Interviewer: What surface does this binder cover?

Designer: A mostly helical face of an EndoU domain-containing protein from the Terrabacteria group, with hydrophobic side chains flanked by charged residues and loops. The 67-residue minibinder meets it mainly through its second helix. Every structure and outcome here is computed, and none is confirmed by experiment.

Interviewer: The target sequence is: MLDKKGMEHILTRHHPNYWDGSVKKTQSFFDSSMSVDDVQSAIGQVMRQNRDTLVQRGSQGMYQIRGNVNGVDYVLGMNRGRVGQFYPESP

The starting binder, our first baseline, is: QSAISRMFERILATIGHIGRSLERKKKKTKSSKKKEALKDLYLSFLELQLVVWANKFKHDQAEAAAQ

What does tyrosine in place of the binder's Lys27 do?

Designer: Predicted binding is essentially unchanged. Lysine, on the first helix, only grazes target Gln60. Tyrosine hydrogen-bonds to it without evident benefit, so lysine stays.

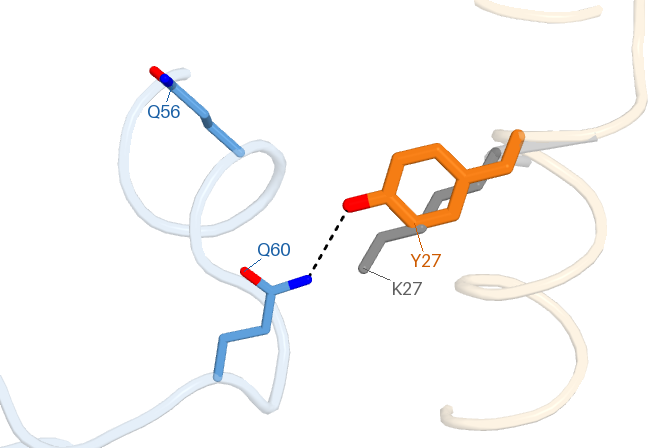
Tyrosine (orange) in place of binder Lys27 (gray), with target Gln56 and Gln60 (blue). Each close-up shows one of several predicted models, with close polar atoms joined by dashes; some don't hold up in repeat predictions, and the text doesn't count them.

Interviewer: And tryptophan in place of Ala54, on the second helix?

Designer: That mutant comes out far behind in the prediction. Alanine rests against target Gln40, while with tryptophan the binder has no reliable placement. The large ring probably lacks room.

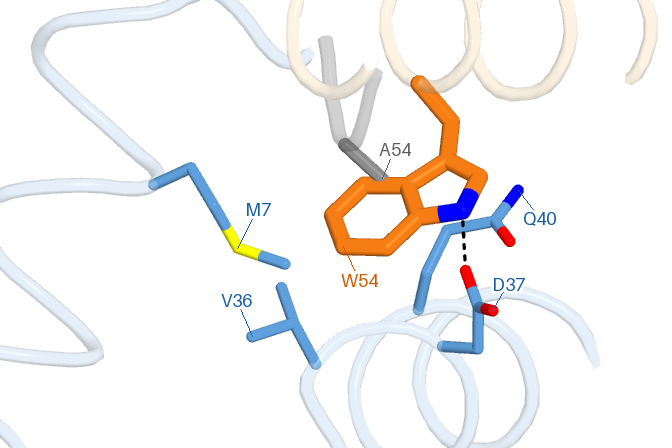
Tryptophan in place of Ala54, with target Met7, Val36, Asp37 and Gln40.

Interviewer: What about isoleucine in place of Phe57, a turn further along?

Designer: Predicted affinity is far lower. Phenylalanine nestles among target Met7, Glu8, Leu11, Tyr18 and Val36, and the mutant cannot be positioned with confidence. Isoleucine is also hydrophobic, so the ring's size and shape seem to matter.

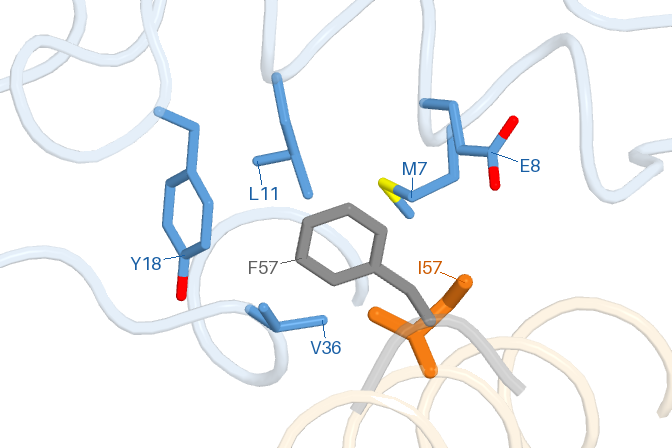
Isoleucine in place of Phe57, with target Met7, Leu11, Tyr18 and Val36.

Interviewer: Tyrosine in place of Glu47?

Designer: It is predicted to destabilize the complex severely. This second-helix glutamate forms a salt bridge with target Arg48. Losing the charge is a plausible cause, though the mutant's binding geometry is uncertain.

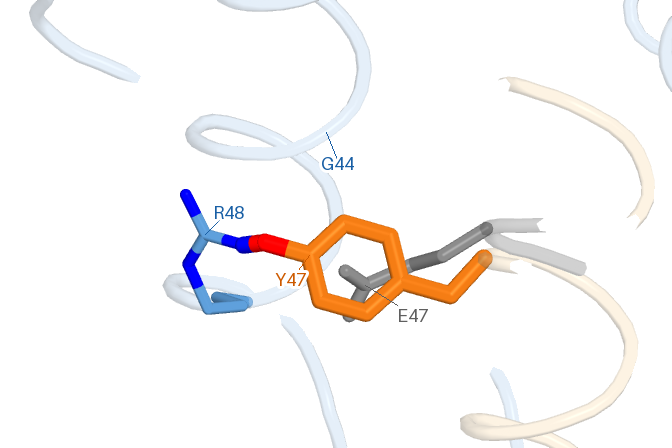
Tyrosine in place of Glu47, with target Gly44 and Arg48.

Interviewer: On the first helix, how does serine in place of Glu23 fare?

Designer: Predicted binding is weaker. Glutamate lies against target Gly58 and Ser59, hydrogen-bonding to the latter's backbone and side chain. Serine, apparently too short, makes no lasting contact. Binder Lys26 also lets go of target Val55, and a new salt bridge from binder Glu9 to target Arg82 does not compensate.

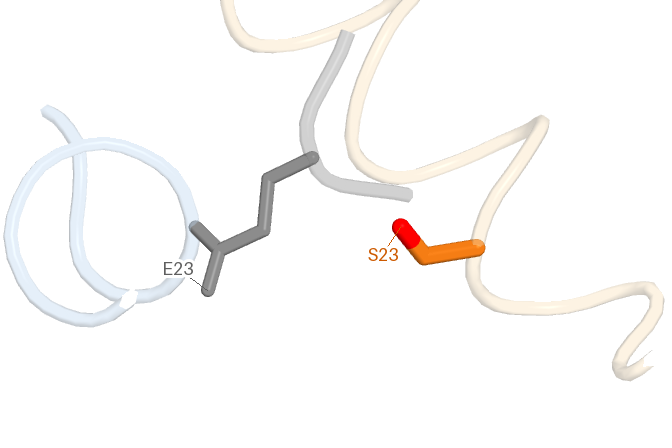
Serine in place of Glu23, with the old binder superimposed on the new pose.

Interviewer: Alanine in place of Phe57?

Designer: This is predicted to diminish binding sharply, and no dependable arrangement emerges. A methyl group presumably leaves the patch around target Leu11 and Val36 unfilled.

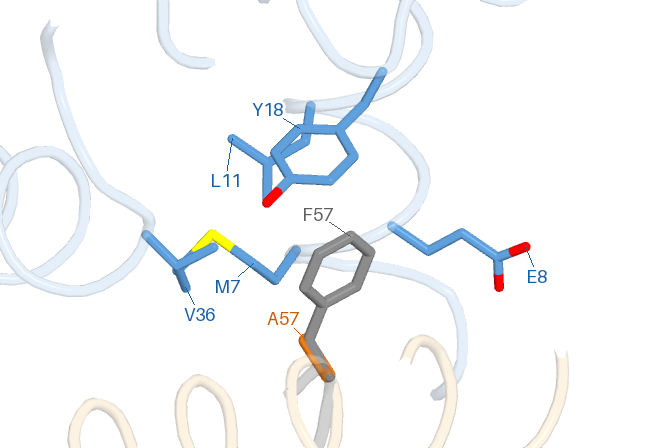
Alanine in place of Phe57, overlaid on the earlier pose, with target Met7, Leu11, Tyr18 and Val36.

Interviewer: And phenylalanine in place of Gln61?

Designer: It falls far behind in the prediction. Glutamine, late in the second helix, touches target Tyr18. An aromatic partner might seem suitable, but the mutant has no trustworthy placement, so contacts cannot explain the loss.

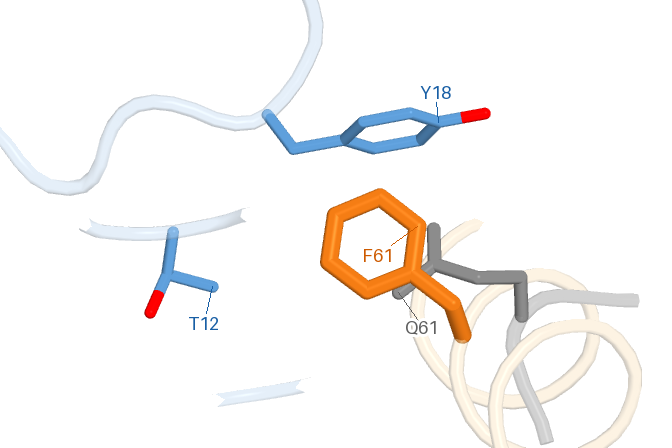
Phenylalanine in place of Gln61, overlaid on the earlier pose, with target Thr12 and Tyr18.

Interviewer: What happens with valine in place of Leu50?

Designer: Predicted affinity is higher, and this mutant becomes the baseline. Both side chains sit mid-interface against target Gln40, Ile43 and Met47. With valine, however, binder Tyr42 reaches target Val55, binder Leu46 reaches target Leu54, and binder Val51 reaches target Gln40. The shorter side chain may let the helix settle closer.

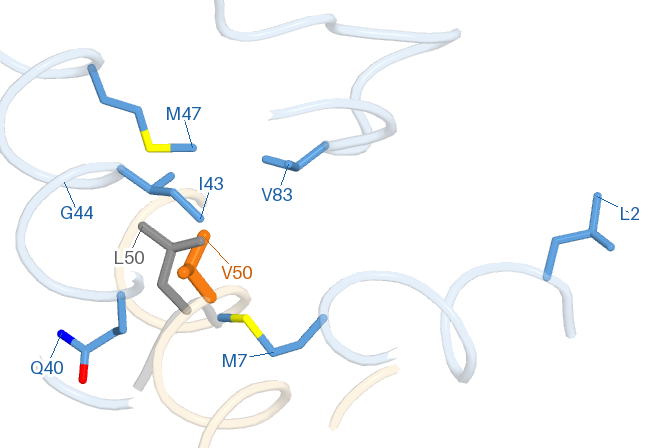
Valine in place of Leu50, with target Gln40, Ile43 and Met47.

Interviewer: With Val50 carried forward, what about tryptophan in place of Glu23?

Designer: Predicted binding is much weaker. Tryptophan leans on target Val55 but gives up the hydrogen bonds to target Ser59, and binder Lys26 loses its hold on Val55. Bulk seems a poor substitute for polar contact with this loop.

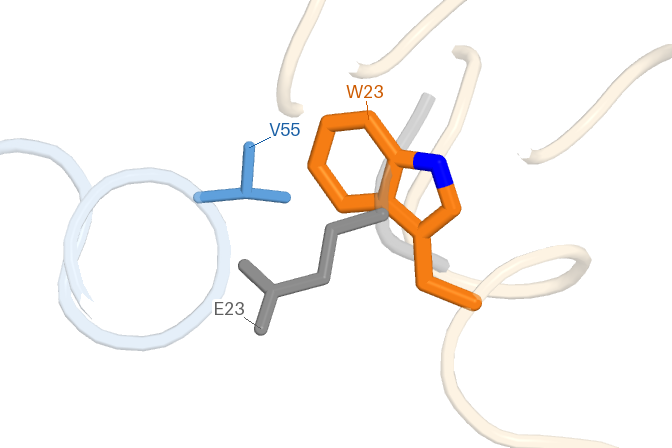
Tryptophan in place of Glu23, with target Val55 and the old binder superimposed on the new pose.

Interviewer: Tryptophan in place of Tyr42, on the second helix?

Designer: The prediction puts it level with the baseline. Tyrosine touches target Val55, and tryptophan adds Leu54 and Gly58. Binder Leu43 meanwhile loses target Met47 and Arg48, perhaps offsetting the gain. Tyrosine stays.

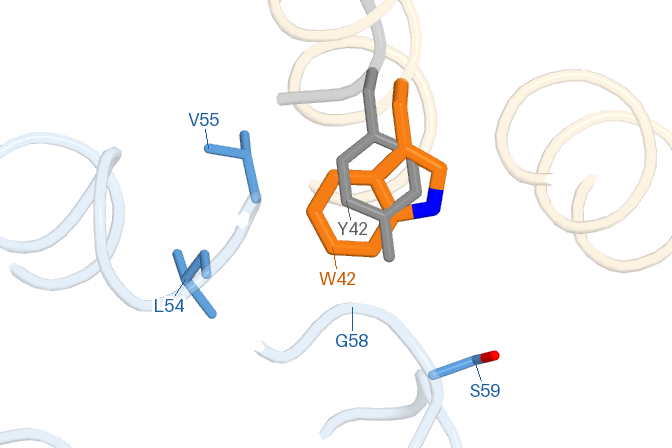
Tryptophan in place of Tyr42, with target Leu54, Val55 and Gly58.

Interviewer: How about phenylalanine in place of Trp53, on the same helix?

Designer: Predicted affinity hardly moves. In this baseline tryptophan touches only target Gly6. Phenylalanine keeps that contact and adds target Arg82, but neither ring has a clear advantage, so the baseline stands.

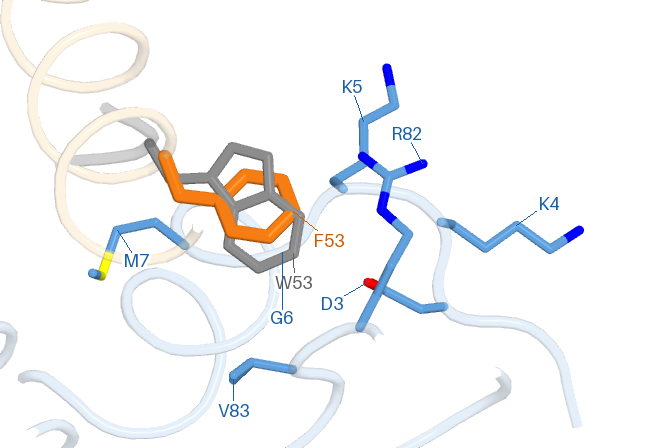
Phenylalanine in place of Trp53, with target Gly6, Met7 and Arg82.

Interviewer: Leucine in place of Glu47?

Designer: It is predicted to destabilize the complex greatly. Leucine fits against target Gly44, Met47 and Arg48 but cannot form the salt bridge, and binder Glu23 loses part of its grip on the target loop. Together with the tyrosine mutant, this suggests the negative charge matters.

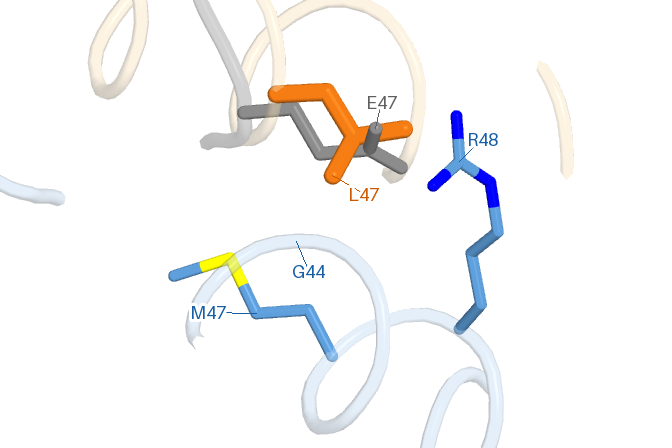
Leucine in place of Glu47, with target Gly44, Met47 and Arg48.

Interviewer: And glutamine in place of Phe57?

Designer: The mutant comes out far behind in the prediction, with no convincing bound arrangement. A polar amide is probably a poor match for the largely hydrophobic patch the ring covers.

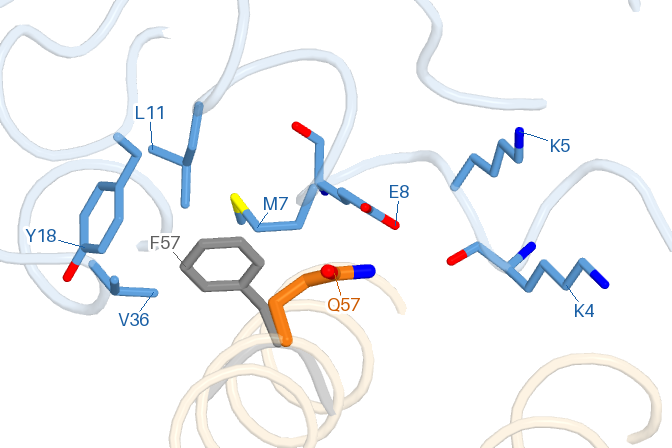
Glutamine in place of Phe57, overlaid on the earlier pose, with target Met7, Leu11, Tyr18 and Val36.

Interviewer: What does phenylalanine in place of Leu46 do?

Designer: Predicted affinity is much lower. This second-helix leucine contacts target Met47 and Leu54, and phenylalanine keeps both while adding Met78 and Val83. Binder Leu43 trades target Met47 and Arg48 for Leu54. The contacts do not explain so large a loss, though the ring may crowd the site.

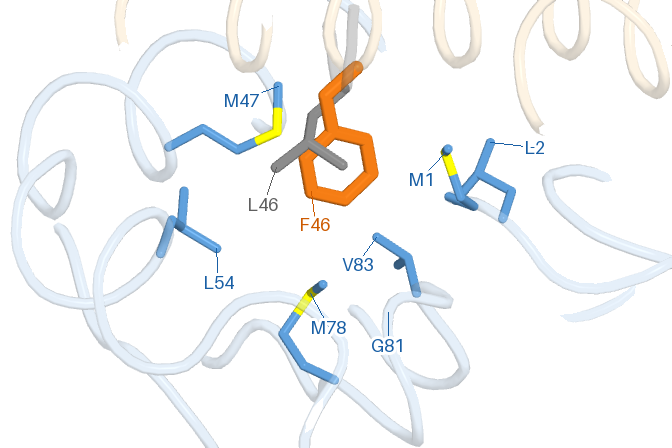
Phenylalanine in place of Leu46, with target Met47, Leu54, Met78 and Val83.

Interviewer: Serine in place of Trp53?

Designer: That is predicted to boost binding, and Ser53 joins Val50 in the baseline. Where tryptophan rests on target Gly6, serine touches target Met7 and hydrogen-bonds to its backbone. Binder Arg20 also no longer sits near the like charge of target Arg82, but that happens with phenylalanine too, without benefit. Small size and the hydrogen bond are likelier explanations.

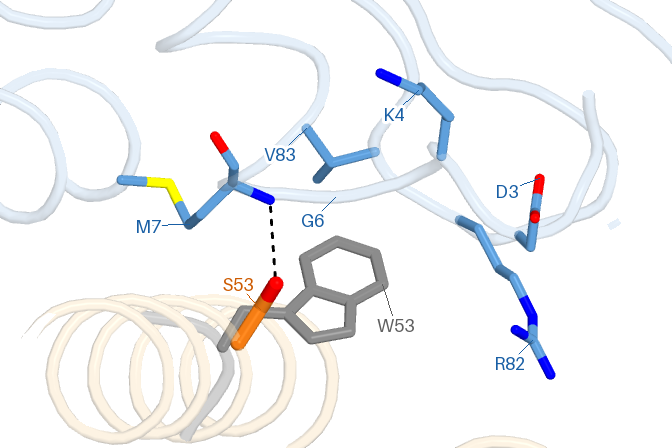
Serine in place of Trp53, with target Gly6, Met7 and Arg82.

Interviewer: On that baseline, what about glutamine in place of Glu23?

Designer: Predicted binding is about the same, so glutamate stays. Glutamine loses the bonds to target Ser59, but still touches Gly58 and hydrogen-bonds to the backbone of Val55. Binder Tyr42 picks up hydrogen bonds to target Gly58 and Ser59. Length and polarity may count for more here than charge.

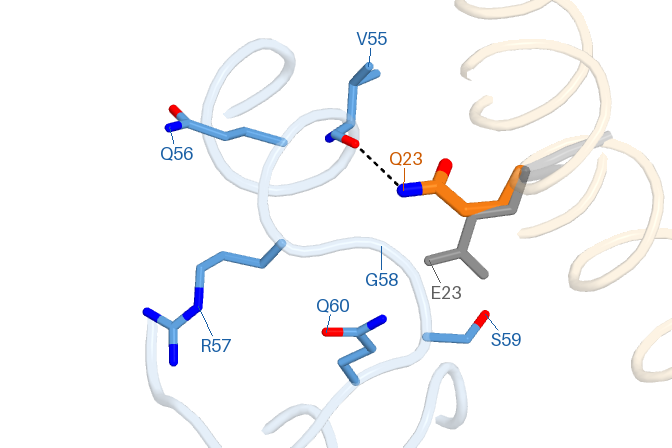
Glutamine in place of Glu23, with target Val55, Gly58 and Ser59.

Interviewer: Phenylalanine in place of Ala54?

Designer: It comes out behind in the prediction. Alanine now touches target Met7 and Gln40, and the ring adds Val36, Val39 and Ile43. However, binder Gln49 loses its hydrogen bond to the backbone of target Val83, and binder Val50 loses target Gln40. Bulk here may displace its neighbours.

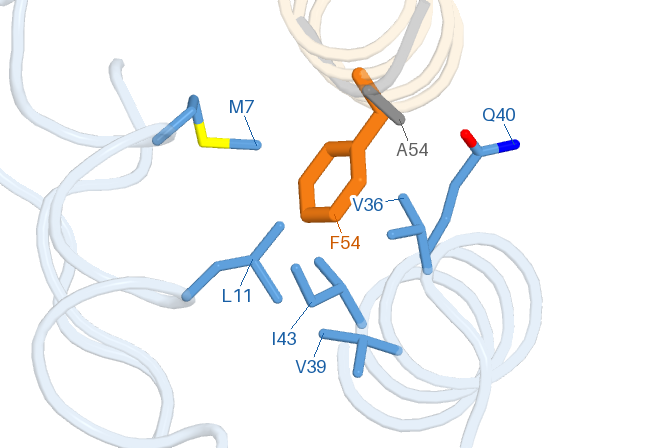
Phenylalanine in place of Ala54, with target Met7, Val36, Val39, Gln40 and Ile43.

Interviewer: And alanine in place of Gln61?

Designer: Predicted affinity is roughly unchanged, and glutamine stays. The contact with target Tyr18 disappears, as does the salt bridge from binder Glu36 to target Arg51, while binder Leu43 gains target Leu54 and Val55. The glutamine seems dispensable, even though phenylalanine is poorly tolerated.

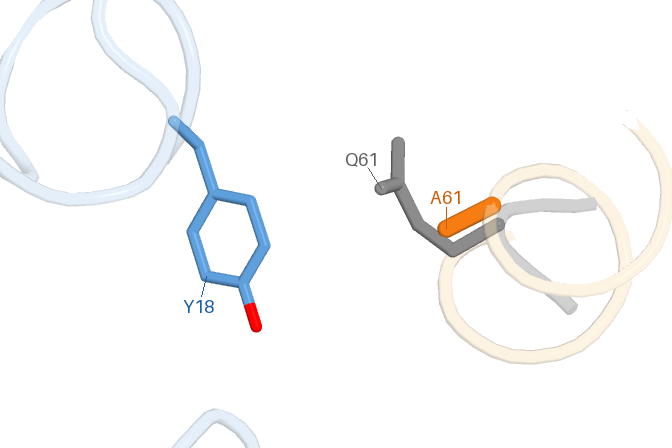
Alanine in place of Gln61, with target Tyr18.

Interviewer: Which design ranks highest overall?

Designer: The one with valine in place of Leu50 and serine in place of Trp53. It comes out far ahead of the start in the prediction, with a confidently modelled interface. Its sequence is: QSAISRMFERILATIGHIGRSLERKKKKTKSSKKKEALKDLYLSFLELQVVVSANKFKHDQAEAAAQ

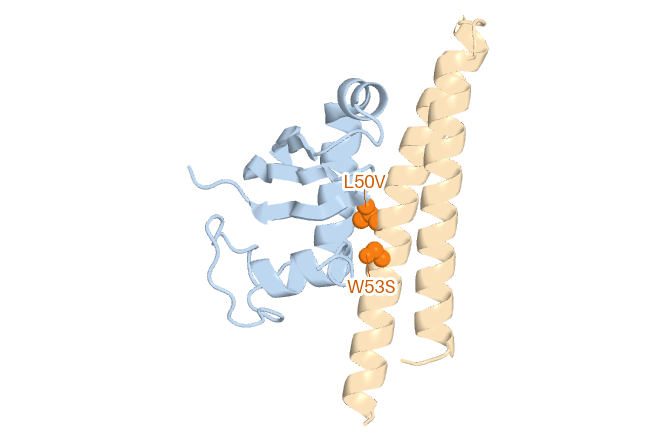
The final complex, with the target pale blue, the binder pale orange, and binder Val50 and Ser53 as orange spheres.

Interviewer: So what does this target want from a binder?

Designer: The predictions favor a helix anchored by Phe57, whose ring covers target Leu11, Tyr18 and Val36, and by Glu47, whose charge pairs with target Arg48. Between those anchors they favor small side chains: Val50 against target Ile43 and Met47, Ser53 bonding to the backbone of target Met7, and Ala54 beside target Gln40. Binder position 46 suits leucine, and position 23 suits a long polar residue, glutamate or glutamine, near the target's Gly58 loop.

They disfavor replacing either anchor, putting serine or tryptophan at binder position 23, and introducing aromatic rings at 46, 54 or 61. On this surface, a larger side chain can touch more of the target and still leave predicted binding weaker.